Substitutions in a nanobody against a HIT domain-containing protein

The target, a HIT domain-containing protein: MEDCIFCKIIRGEIPAKKEYETDSIFVFHDITPQAPIHLLIIPKAHIKSMNEIDSLDPKVIHQIFEVIPELAKKNGIFEKGYRVVNNCGTYGGQTVGHLHFHLLGGRHLQWPPG

The starting nanobody, numbered sequentially like the target: EVQVVESGGGLVQPGGSLRLSCAASGFTYDPEHLPIAWYRQAPGNQHERVAIIYYGDVTFYPDSVKGRFTISRDNAKNTGYLQMNSLKSEDTAVYYCARGWYYADSKSEFKYWGQGTQVTVSS

Predicted structure:
């Protein structure tokens, strides 16, 4: 298992507010939320970024996107809408080298994104 | 602009102690969530991380310094500290403080580095 902060969070070595978990994915609340609802959805397998997506089991990729509407319903952001974000690389604003998706909601989200 | 400045290095005899400080300024965000890491480099060696403190004050140390080094911080002063006890000649190195964003962990994820402070342990 690769040693990054998200891997440590999955192992319980660093505290996080867990929202949902399966054998393959882990979902937790961002410690500095940028919206009233801000979840991080990550595969338990350590891959660095979207650029390495081919190394992730397609069933895990499907599961990541499959849970998003259910998380949105549970957190009250399904009807008004939400945003899913993956940041890749420096210009994309990726700050952690473990593939992750942000689920943001609970306020009006502005366009353009950055 | 973000600035990181180490201090507290020097010459010390084996078995002695030093306390390094890592003052930061120019951050516009809450320092209690930002990790602080200490790395060292002796000539001819790679950078070795010797301490890290994450949010929630969770700390990690490699076996080479565990029990002898303690990382801490004062969030009001935006300052991190490295208490180094029972120093050995093998601890001689330039010590660098690294600051990163909330979830920084790997060396490349630390964006802000000080210039380093020399620690020399010799009789």

All structures and binding effects described here are computed predictions, and none has been measured.

1. Problem: The first round puts isoleucine in place of Asp105 and asparagine in place of Glu109, both in the binder's CDR3 loop. Asp105 touches target Cys4 and Ile5, hydrogen-bonds to the Ile5 backbone and forms a salt bridge with Lys8; Glu109 hydrogen-bonds to the backbone of target Gly97. What happens? Solution: The modelled interface deteriorates sharply, and the starting design is kept. No reliable binding pose emerges. Branched, nonpolar isoleucine may fit poorly where aspartate makes polar bonds, but either substitution could be responsible.

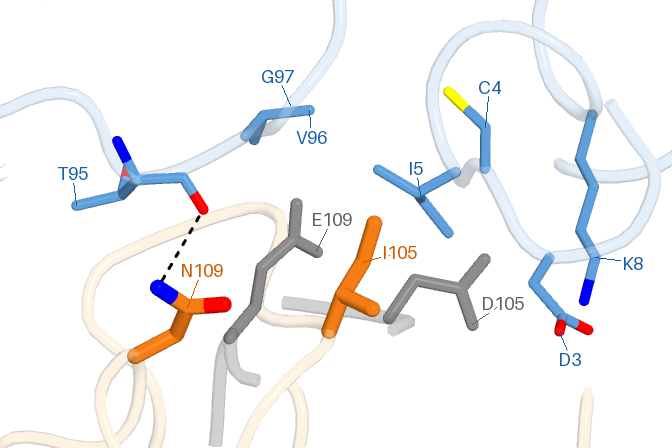
Isoleucine in place of Asp105 and asparagine in place of Glu109 near target Ile5, Lys8 and Gly97, with old side chains gray, new ones orange and target residues blue. Each close-up shows one of several predicted models, with close polar atoms joined by dashes; the description keeps to bonds found in a majority of the models.

2. Problem: Binder Tyr103 lies against target Ile5, Phe6, Ile9, Ile31, Leu40 and Val96, and hydrogen-bonds to the Ile31 backbone. How does tryptophan in place of Tyr103 fare alongside aspartate in place of Glu109, the partner of target Gly97? Solution: The pair is computed to be strongly unfavorable and is dropped. The nanobody cannot be placed with confidence. Tryptophan may be too bulky for this hydrophobic patch, and aspartate may be too short to reach Gly97.

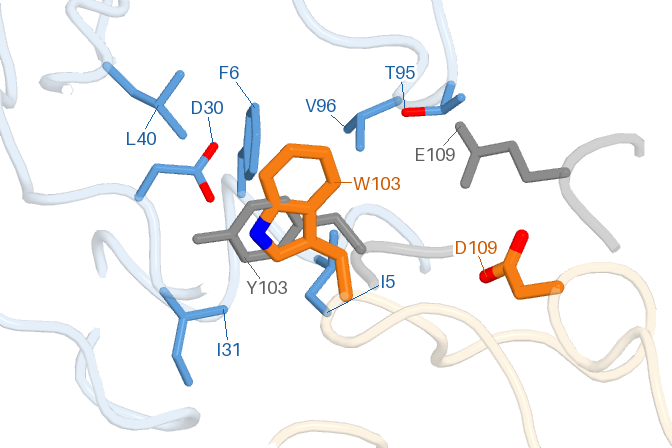
Tryptophan in place of Tyr103 and aspartate in place of Glu109, with target Phe6, Ile31 and Val96.

3. Problem: The binder receives leucine in place of Tyr29, a CDR1 residue touching target Thr32, and glutamate in place of Tyr54, a CDR2 residue resting on target Ile5, Lys8 and Ile14. What is the effect? Solution: The modelled interface deteriorates greatly relative to the start, leaving no dependable pose. Although glutamate could in principle pair with Lys8, its charge probably suits the two isoleucines poorly. The leucine's share is unknown.

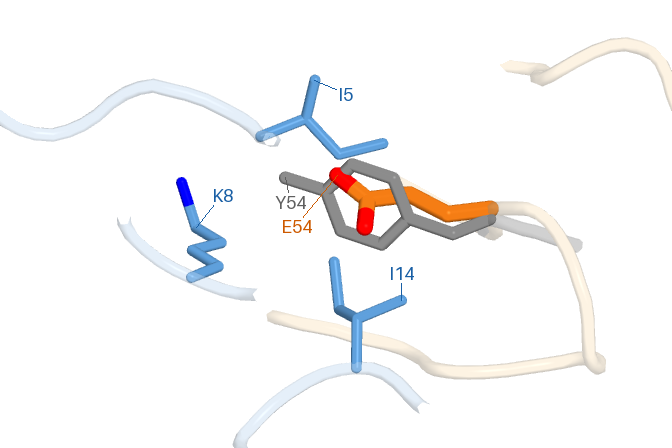
Glutamate in place of Tyr54, overlaid on the earlier pose beside target Ile5, Lys8 and Ile14.

4. Problem: Binder Tyr54 and Asp105 both contact target Ile5 and Lys8. What follows from phenylalanine in place of each? Solution: The modelled interface is about as good as before, so the start remains the best design so far. Phe54 keeps target Ile5 and Ile14 but loses Lys8, while Phe105 lies against target Asp3, Ile5 and Lys8. Binder Arg49 gains a salt bridge with target Asp3, and binder Phe60 reaches Ile14. These new contacts may offset the loss of the aspartate's polar bonds.

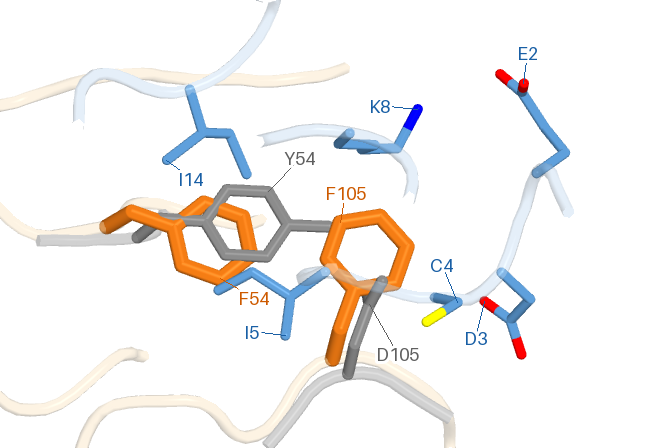
Phenylalanine in place of both Tyr54 and Asp105, with target Asp3, Ile5, Lys8 and Ile14.

5. Problem: Binder His33 touches target Ile31, and binder Phe60 touches target Lys8. How do glutamine in place of His33 and glutamate in place of Phe60 compare with the start? Solution: They are computed to be highly unfavorable, and the binding pose becomes uncertain. Both replace rings with flexible polar groups, perhaps giving up useful nonpolar contact; even lysine offers a hydrocarbon stem to lean on.

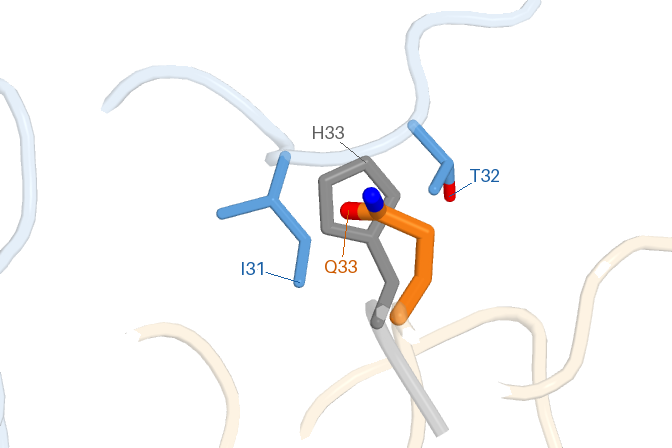
Glutamine in place of His33, overlaid on the earlier pose beside target Ile31 and Thr32.

6. Problem: This round introduces isoleucine in place of Val58, which touches target Pro15, and proline in place of Tyr102, which touches target Ile31 and Thr32. How does the design respond? Solution: The modelled interface improves greatly, and both substitutions are carried forward. Ile58 still meets Pro15, and Pro102 meets Thr32. Binder Tyr103 gains target Phe28 and loses Val96. Proline may stiffen CDR3 beside Tyr103, and the larger isoleucine may cover Pro15 better, but their contributions cannot be separated.

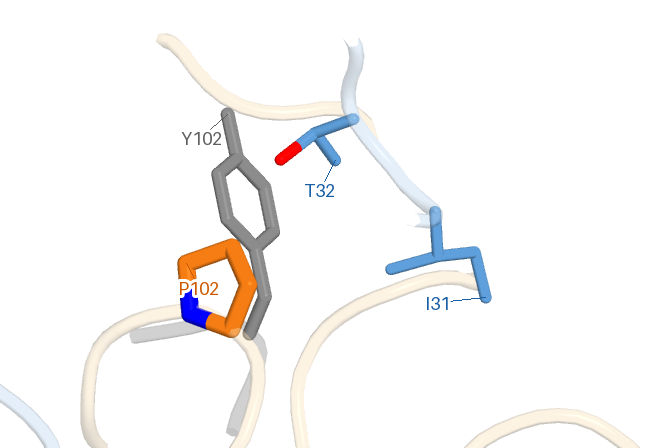
Proline in place of Tyr102, with target Ile31 and Thr32.

7. Problem: Binder Tyr103 now contacts target Ile5, Phe6, Ile9, Phe28, Ile31 and Leu40, while binder Tyr29 touches target Thr32. What comes of leucine in place of Tyr103 with aspartate in place of Tyr29? Solution: Against the best design so far, the pair is computed to be very unfavorable, with no trustworthy pose. Leucine is hydrophobic but lacks tyrosine's reach and hydroxyl, which may matter here. The new charge at position 29 could also contribute.

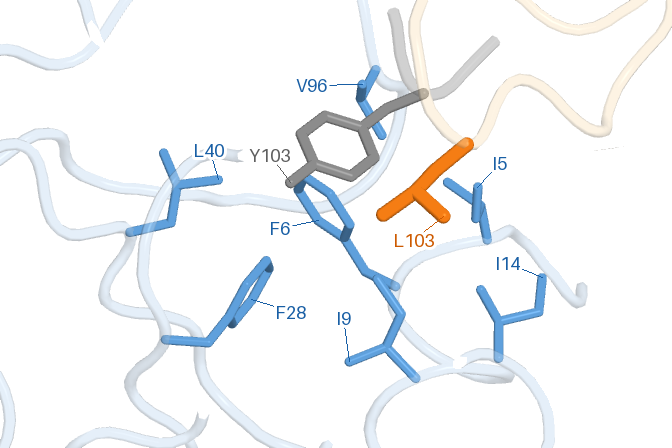
Leucine in place of Tyr103, overlaid on the earlier pose among target Phe6, Ile9, Phe28 and Leu40.

8. Problem: The binder takes leucine in place of His33, now touching target Ile31 and Thr32, and alanine in place of Gly56, a CDR2 residue with no consistent target contact. What results? Solution: The combination is computed to be favorable and becomes the best design so far. Leu33 keeps both contacts and Ala56 reaches target Pro15, although binder Asp105 loses target Cys4. A methyl group against proline and a leucine beside isoleucine are both plausible hydrophobic gains.

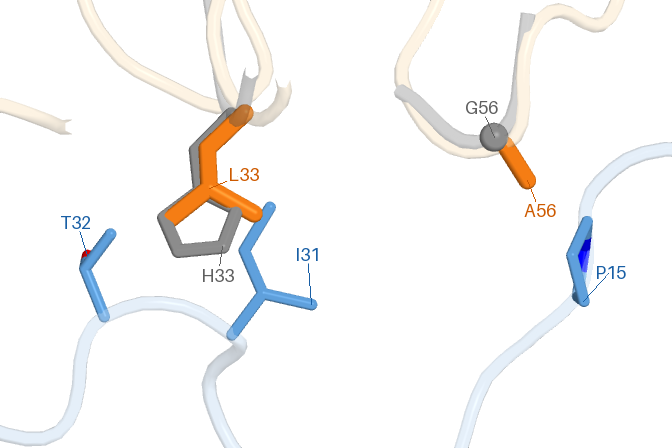
Leucine in place of His33 and alanine in place of Gly56, with target Pro15, Ile31 and Thr32.

9. Problem: Binder Leu34 in CDR1 makes no lasting target contact, while Phe60 in CDR2 leans on target Lys8. What do threonine in place of Leu34 and methionine in place of Phe60 do? Solution: The modelled interface improves, and both are kept. Met60 still meets Lys8, and Thr34 finds no regular partner. Binder Trp101 gains target Thr95, while binder Tyr29 and Glu109 lose target Thr32 and Val96, respectively. The loops may settle differently, but the contacts do not clearly explain the gain.

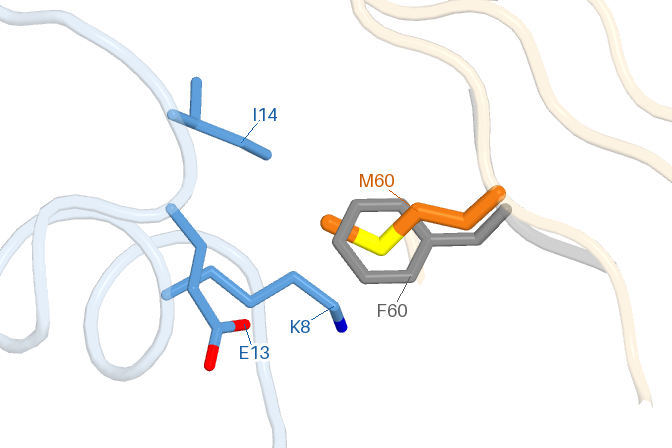
Methionine in place of Phe60, with target Lys8, Glu13 and Ile14.

10. Problem: Consider phenylalanine in place of Met60, beside target Lys8, and tryptophan in place of Tyr103, which occupies the hydrophobic patch and bonds to the backbone of target Ile31. Which way does the prediction go? Solution: The pair is computed to be strongly unfavorable and is discarded. Phe60 retains Lys8. Trp103 adds target Phe28, Asp30 and Val96, and hydrogen-bonds to Asp30 instead of Ile31. Touching more residues need not mean fitting better: tyrosine's shape and backbone bond may be worth more, though position 60 changes too.

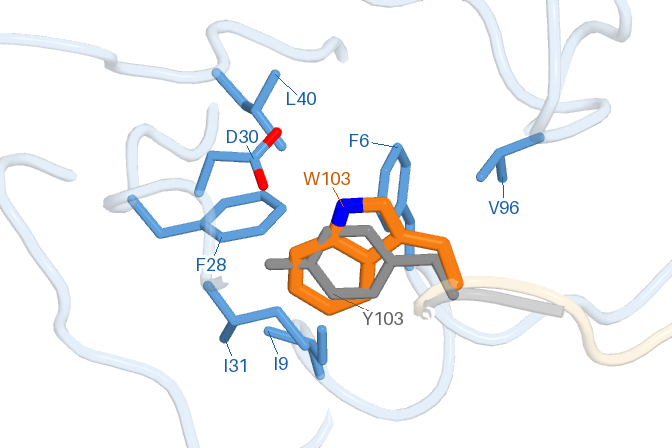
Tryptophan in place of Tyr103, with target Phe28, Asp30, Ile31 and Val96.

11. Problem: Binder Ile58 touches target Pro15, and binder Asp105 bonds to target Lys8 and the Ile5 backbone. What is expected of leucine in place of Ile58 and glutamate in place of Asp105? Solution: The modelled interface deteriorates severely, and no convincing pose remains. Both substitutions preserve chemical character, so geometry is the likely cause. Glutamate's extra carbon could misplace the charge, or leucine's branching could fit Pro15 less well.

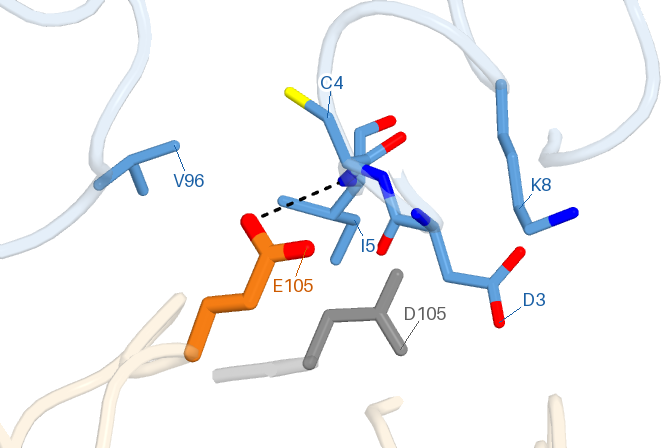
Glutamate in place of Asp105, with target Cys4, Ile5 and Lys8.

12. Problem: The best design so far receives isoleucine in place of Asp105, the partner of target Ile5 and Lys8, and tyrosine in place of Glu109, the partner of target Gly97. How does it fare? Solution: This round is computed to be very unfavorable. The pose is too uncertain for contacts to be read, but removing both carboxylates may leave CDR3 without its polar attachments and with nothing to compensate.

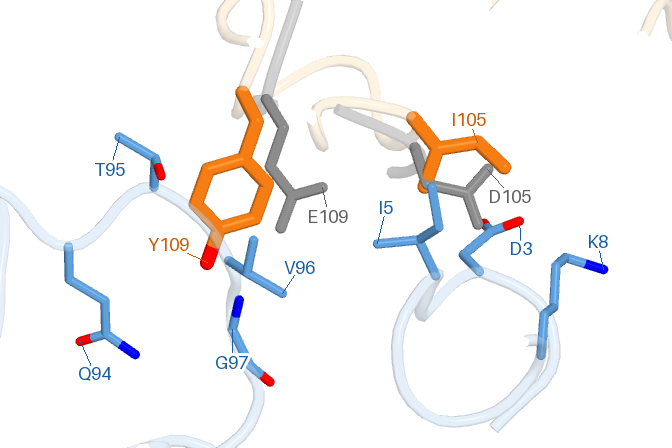
Isoleucine in place of Asp105 and tyrosine in place of Glu109, with target Ile5, Lys8 and Gly97.

13. Problem: Binder Tyr55 in CDR2 covers target Ile14, Pro15 and Ile31 and hydrogen-bonds to the Pro15 backbone; binder Leu33 touches target Thr32. What happens with asparagine in place of Tyr55 and aspartate in place of Leu33? Solution: The modelled interface deteriorates markedly. Asp33 still meets Thr32, but Asn55 only grazes Ile14 and Pro15, without the hydrogen bond, and binder Tyr103 loses target Leu40. Asparagine is probably too small and polar for this surface, and the aspartate's charge may add to the cost.

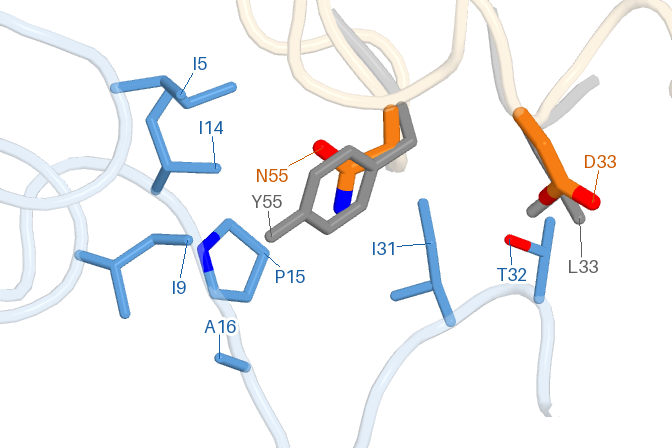
Asparagine in place of Tyr55 and aspartate in place of Leu33, with target Ile14, Pro15, Ile31 and Thr32.

14. Problem: What is the effect of tyrosine in place of both Leu33, which rests on target Thr32, and Glu109, which bonds to the backbone of target Gly97? Solution: Together they are computed to be highly unfavorable, and the nanobody has no well-defined placement. A large ring may crowd position 33, or the Gly97 bond may be lost; this round cannot distinguish the two.

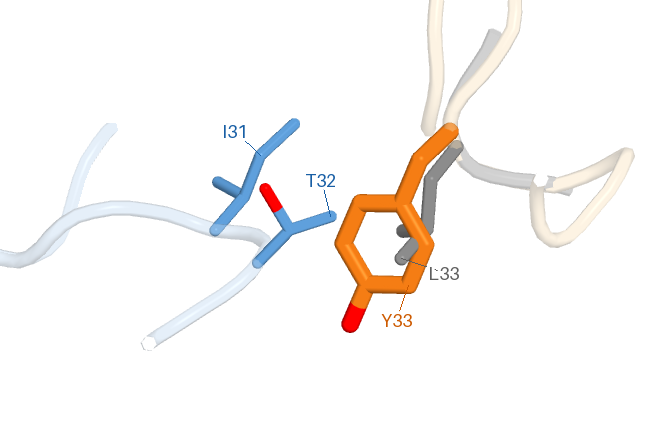
Tyrosine in place of Leu33, overlaid on the earlier pose beside target Ile31 and Thr32.

15. Problem: CDR3 takes histidine in place of Tyr103, which sits in the patch around target Phe6 and Ile31, and threonine in place of Glu109, which reaches target Gly97. What follows? Solution: The modelled interface deteriorates steeply, with no credible pose. Histidine is aromatic but smaller and more polar than tyrosine, so it probably fills the patch poorly. Threonine may also fall short of Gly97.

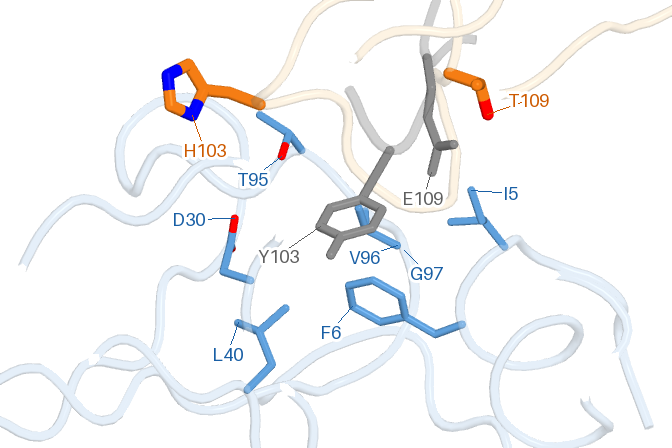
Histidine in place of Tyr103 and threonine in place of Glu109, overlaid on the earlier pose near target Phe6, Leu40 and Gly97.

16. Problem: Binder Tyr55 and Glu109 hydrogen-bond to the target backbone at Pro15 and Gly97, respectively. How do valine in place of Tyr55 and tyrosine in place of Glu109 perform? Solution: The variant is computed to be unfavorable by a wide margin, and its pose is unresolved. Valine is nonpolar but has no hydroxyl and probably cannot span target Ile14, Pro15 and Ile31. Position 109 may share the blame.

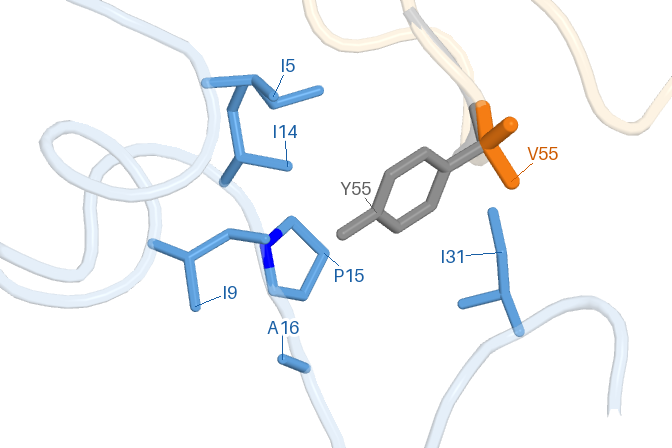
Valine in place of Tyr55, overlaid on the earlier pose beside target Ile14, Pro15 and Ile31.

17. Problem: This round combines phenylalanine in place of Met60, which touches target Lys8, with glycine in place of Trp101, a CDR3 residue touching target Thr95. What is the result? Solution: The pair is computed to be roughly neutral and is not adopted. Phe60 keeps Lys8, Gly101 makes no persistent contact, and binder Glu109 regains target Val96. The tryptophan's contact therefore seems dispensable, unless the other changes mask its loss.

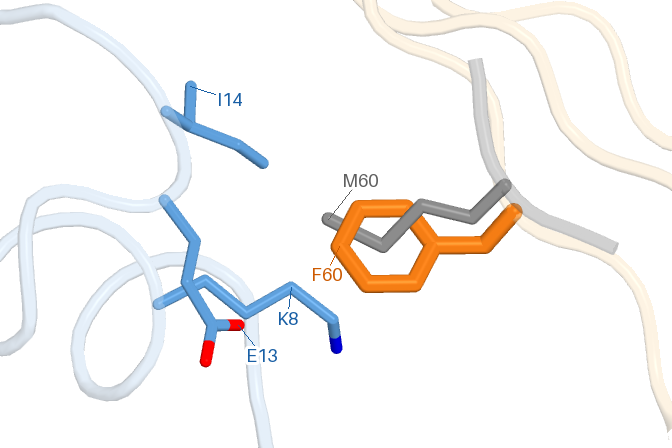
Phenylalanine in place of Met60, with target Lys8, Glu13 and Ile14.

18. Problem: Binder Leu33 touches target Thr32, and binder Asp105 bonds to target Ile5 and Lys8. What does tyrosine in place of each do? Solution: The modelled interface deteriorates greatly. Tyr33 meets target Ile31 and Thr32, and Tyr105 lies against target Asp3, Cys4, Ile5 and Lys8 without the aspartate's polar bonds. Binder Arg49 is no longer near the like charge of Lys8, but binder Tyr54 loses target Lys8 and Ile14. The added bulk may push CDR2 out of position.

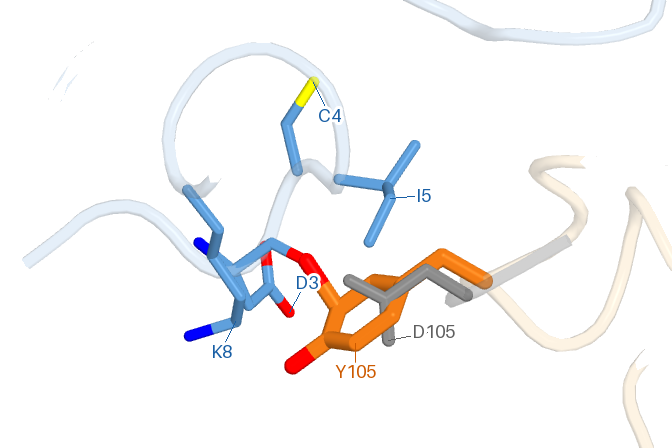
Tyrosine in place of Asp105, with target Asp3, Cys4, Ile5 and Lys8.

The best design overall comes from round 9 and is computed to be far more favorable than the start, with a confidently predicted interface. It carries leucine in place of His33, threonine in place of Leu34, alanine in place of Gly56, isoleucine in place of Val58, methionine in place of Phe60 and proline in place of Tyr102.

Its sequence: EVQVVESGGGLVQPGGSLRLSCAASGFTYDPELTPIAWYRQAPGNQHERVAIIYYADITMYPDSVKGRFTISRDNAKNTGYLQMNSLKSEDTAVYYCARGWPYADSKSEFKYWGQGTQVTVSS

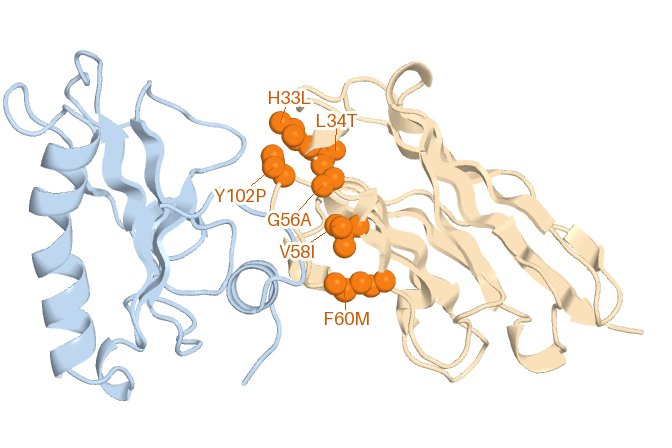
The whole final complex, with the target pale blue, the binder pale orange and side chains that differ from the start as orange spheres.

Against this target, the predictions favor two binder tyrosines that combine hydrophobic contact with a hydrogen bond to the target backbone. Tyr103 sits among target Ile5, Phe6, Ile9, Ile31 and Leu40, while Tyr55 spans target Ile14, Pro15 and Ile31.

Around them, the predictions favor nonpolar side chains of modest size: Leu33 and Pro102 near target Ile31 and Thr32, and Ala56 and Ile58 on target Pro15. Near target Lys8, they accept tyrosine or phenylalanine at binder position 54 and methionine or phenylalanine at 60. Aspartate suits position 105, where only phenylalanine, paired with Phe54, matches it. Glu109 appears worth keeping for its bond to target Gly97.

Every substitution is tested in a pair, so individual preferences remain inferences. With that limit, the predictions argue against replacing either central tyrosine, even with another aromatic or hydrophobic residue, against acidic side chains at binder positions 29, 33, 54 and 60, and against tyrosine at 33, 105 or 109.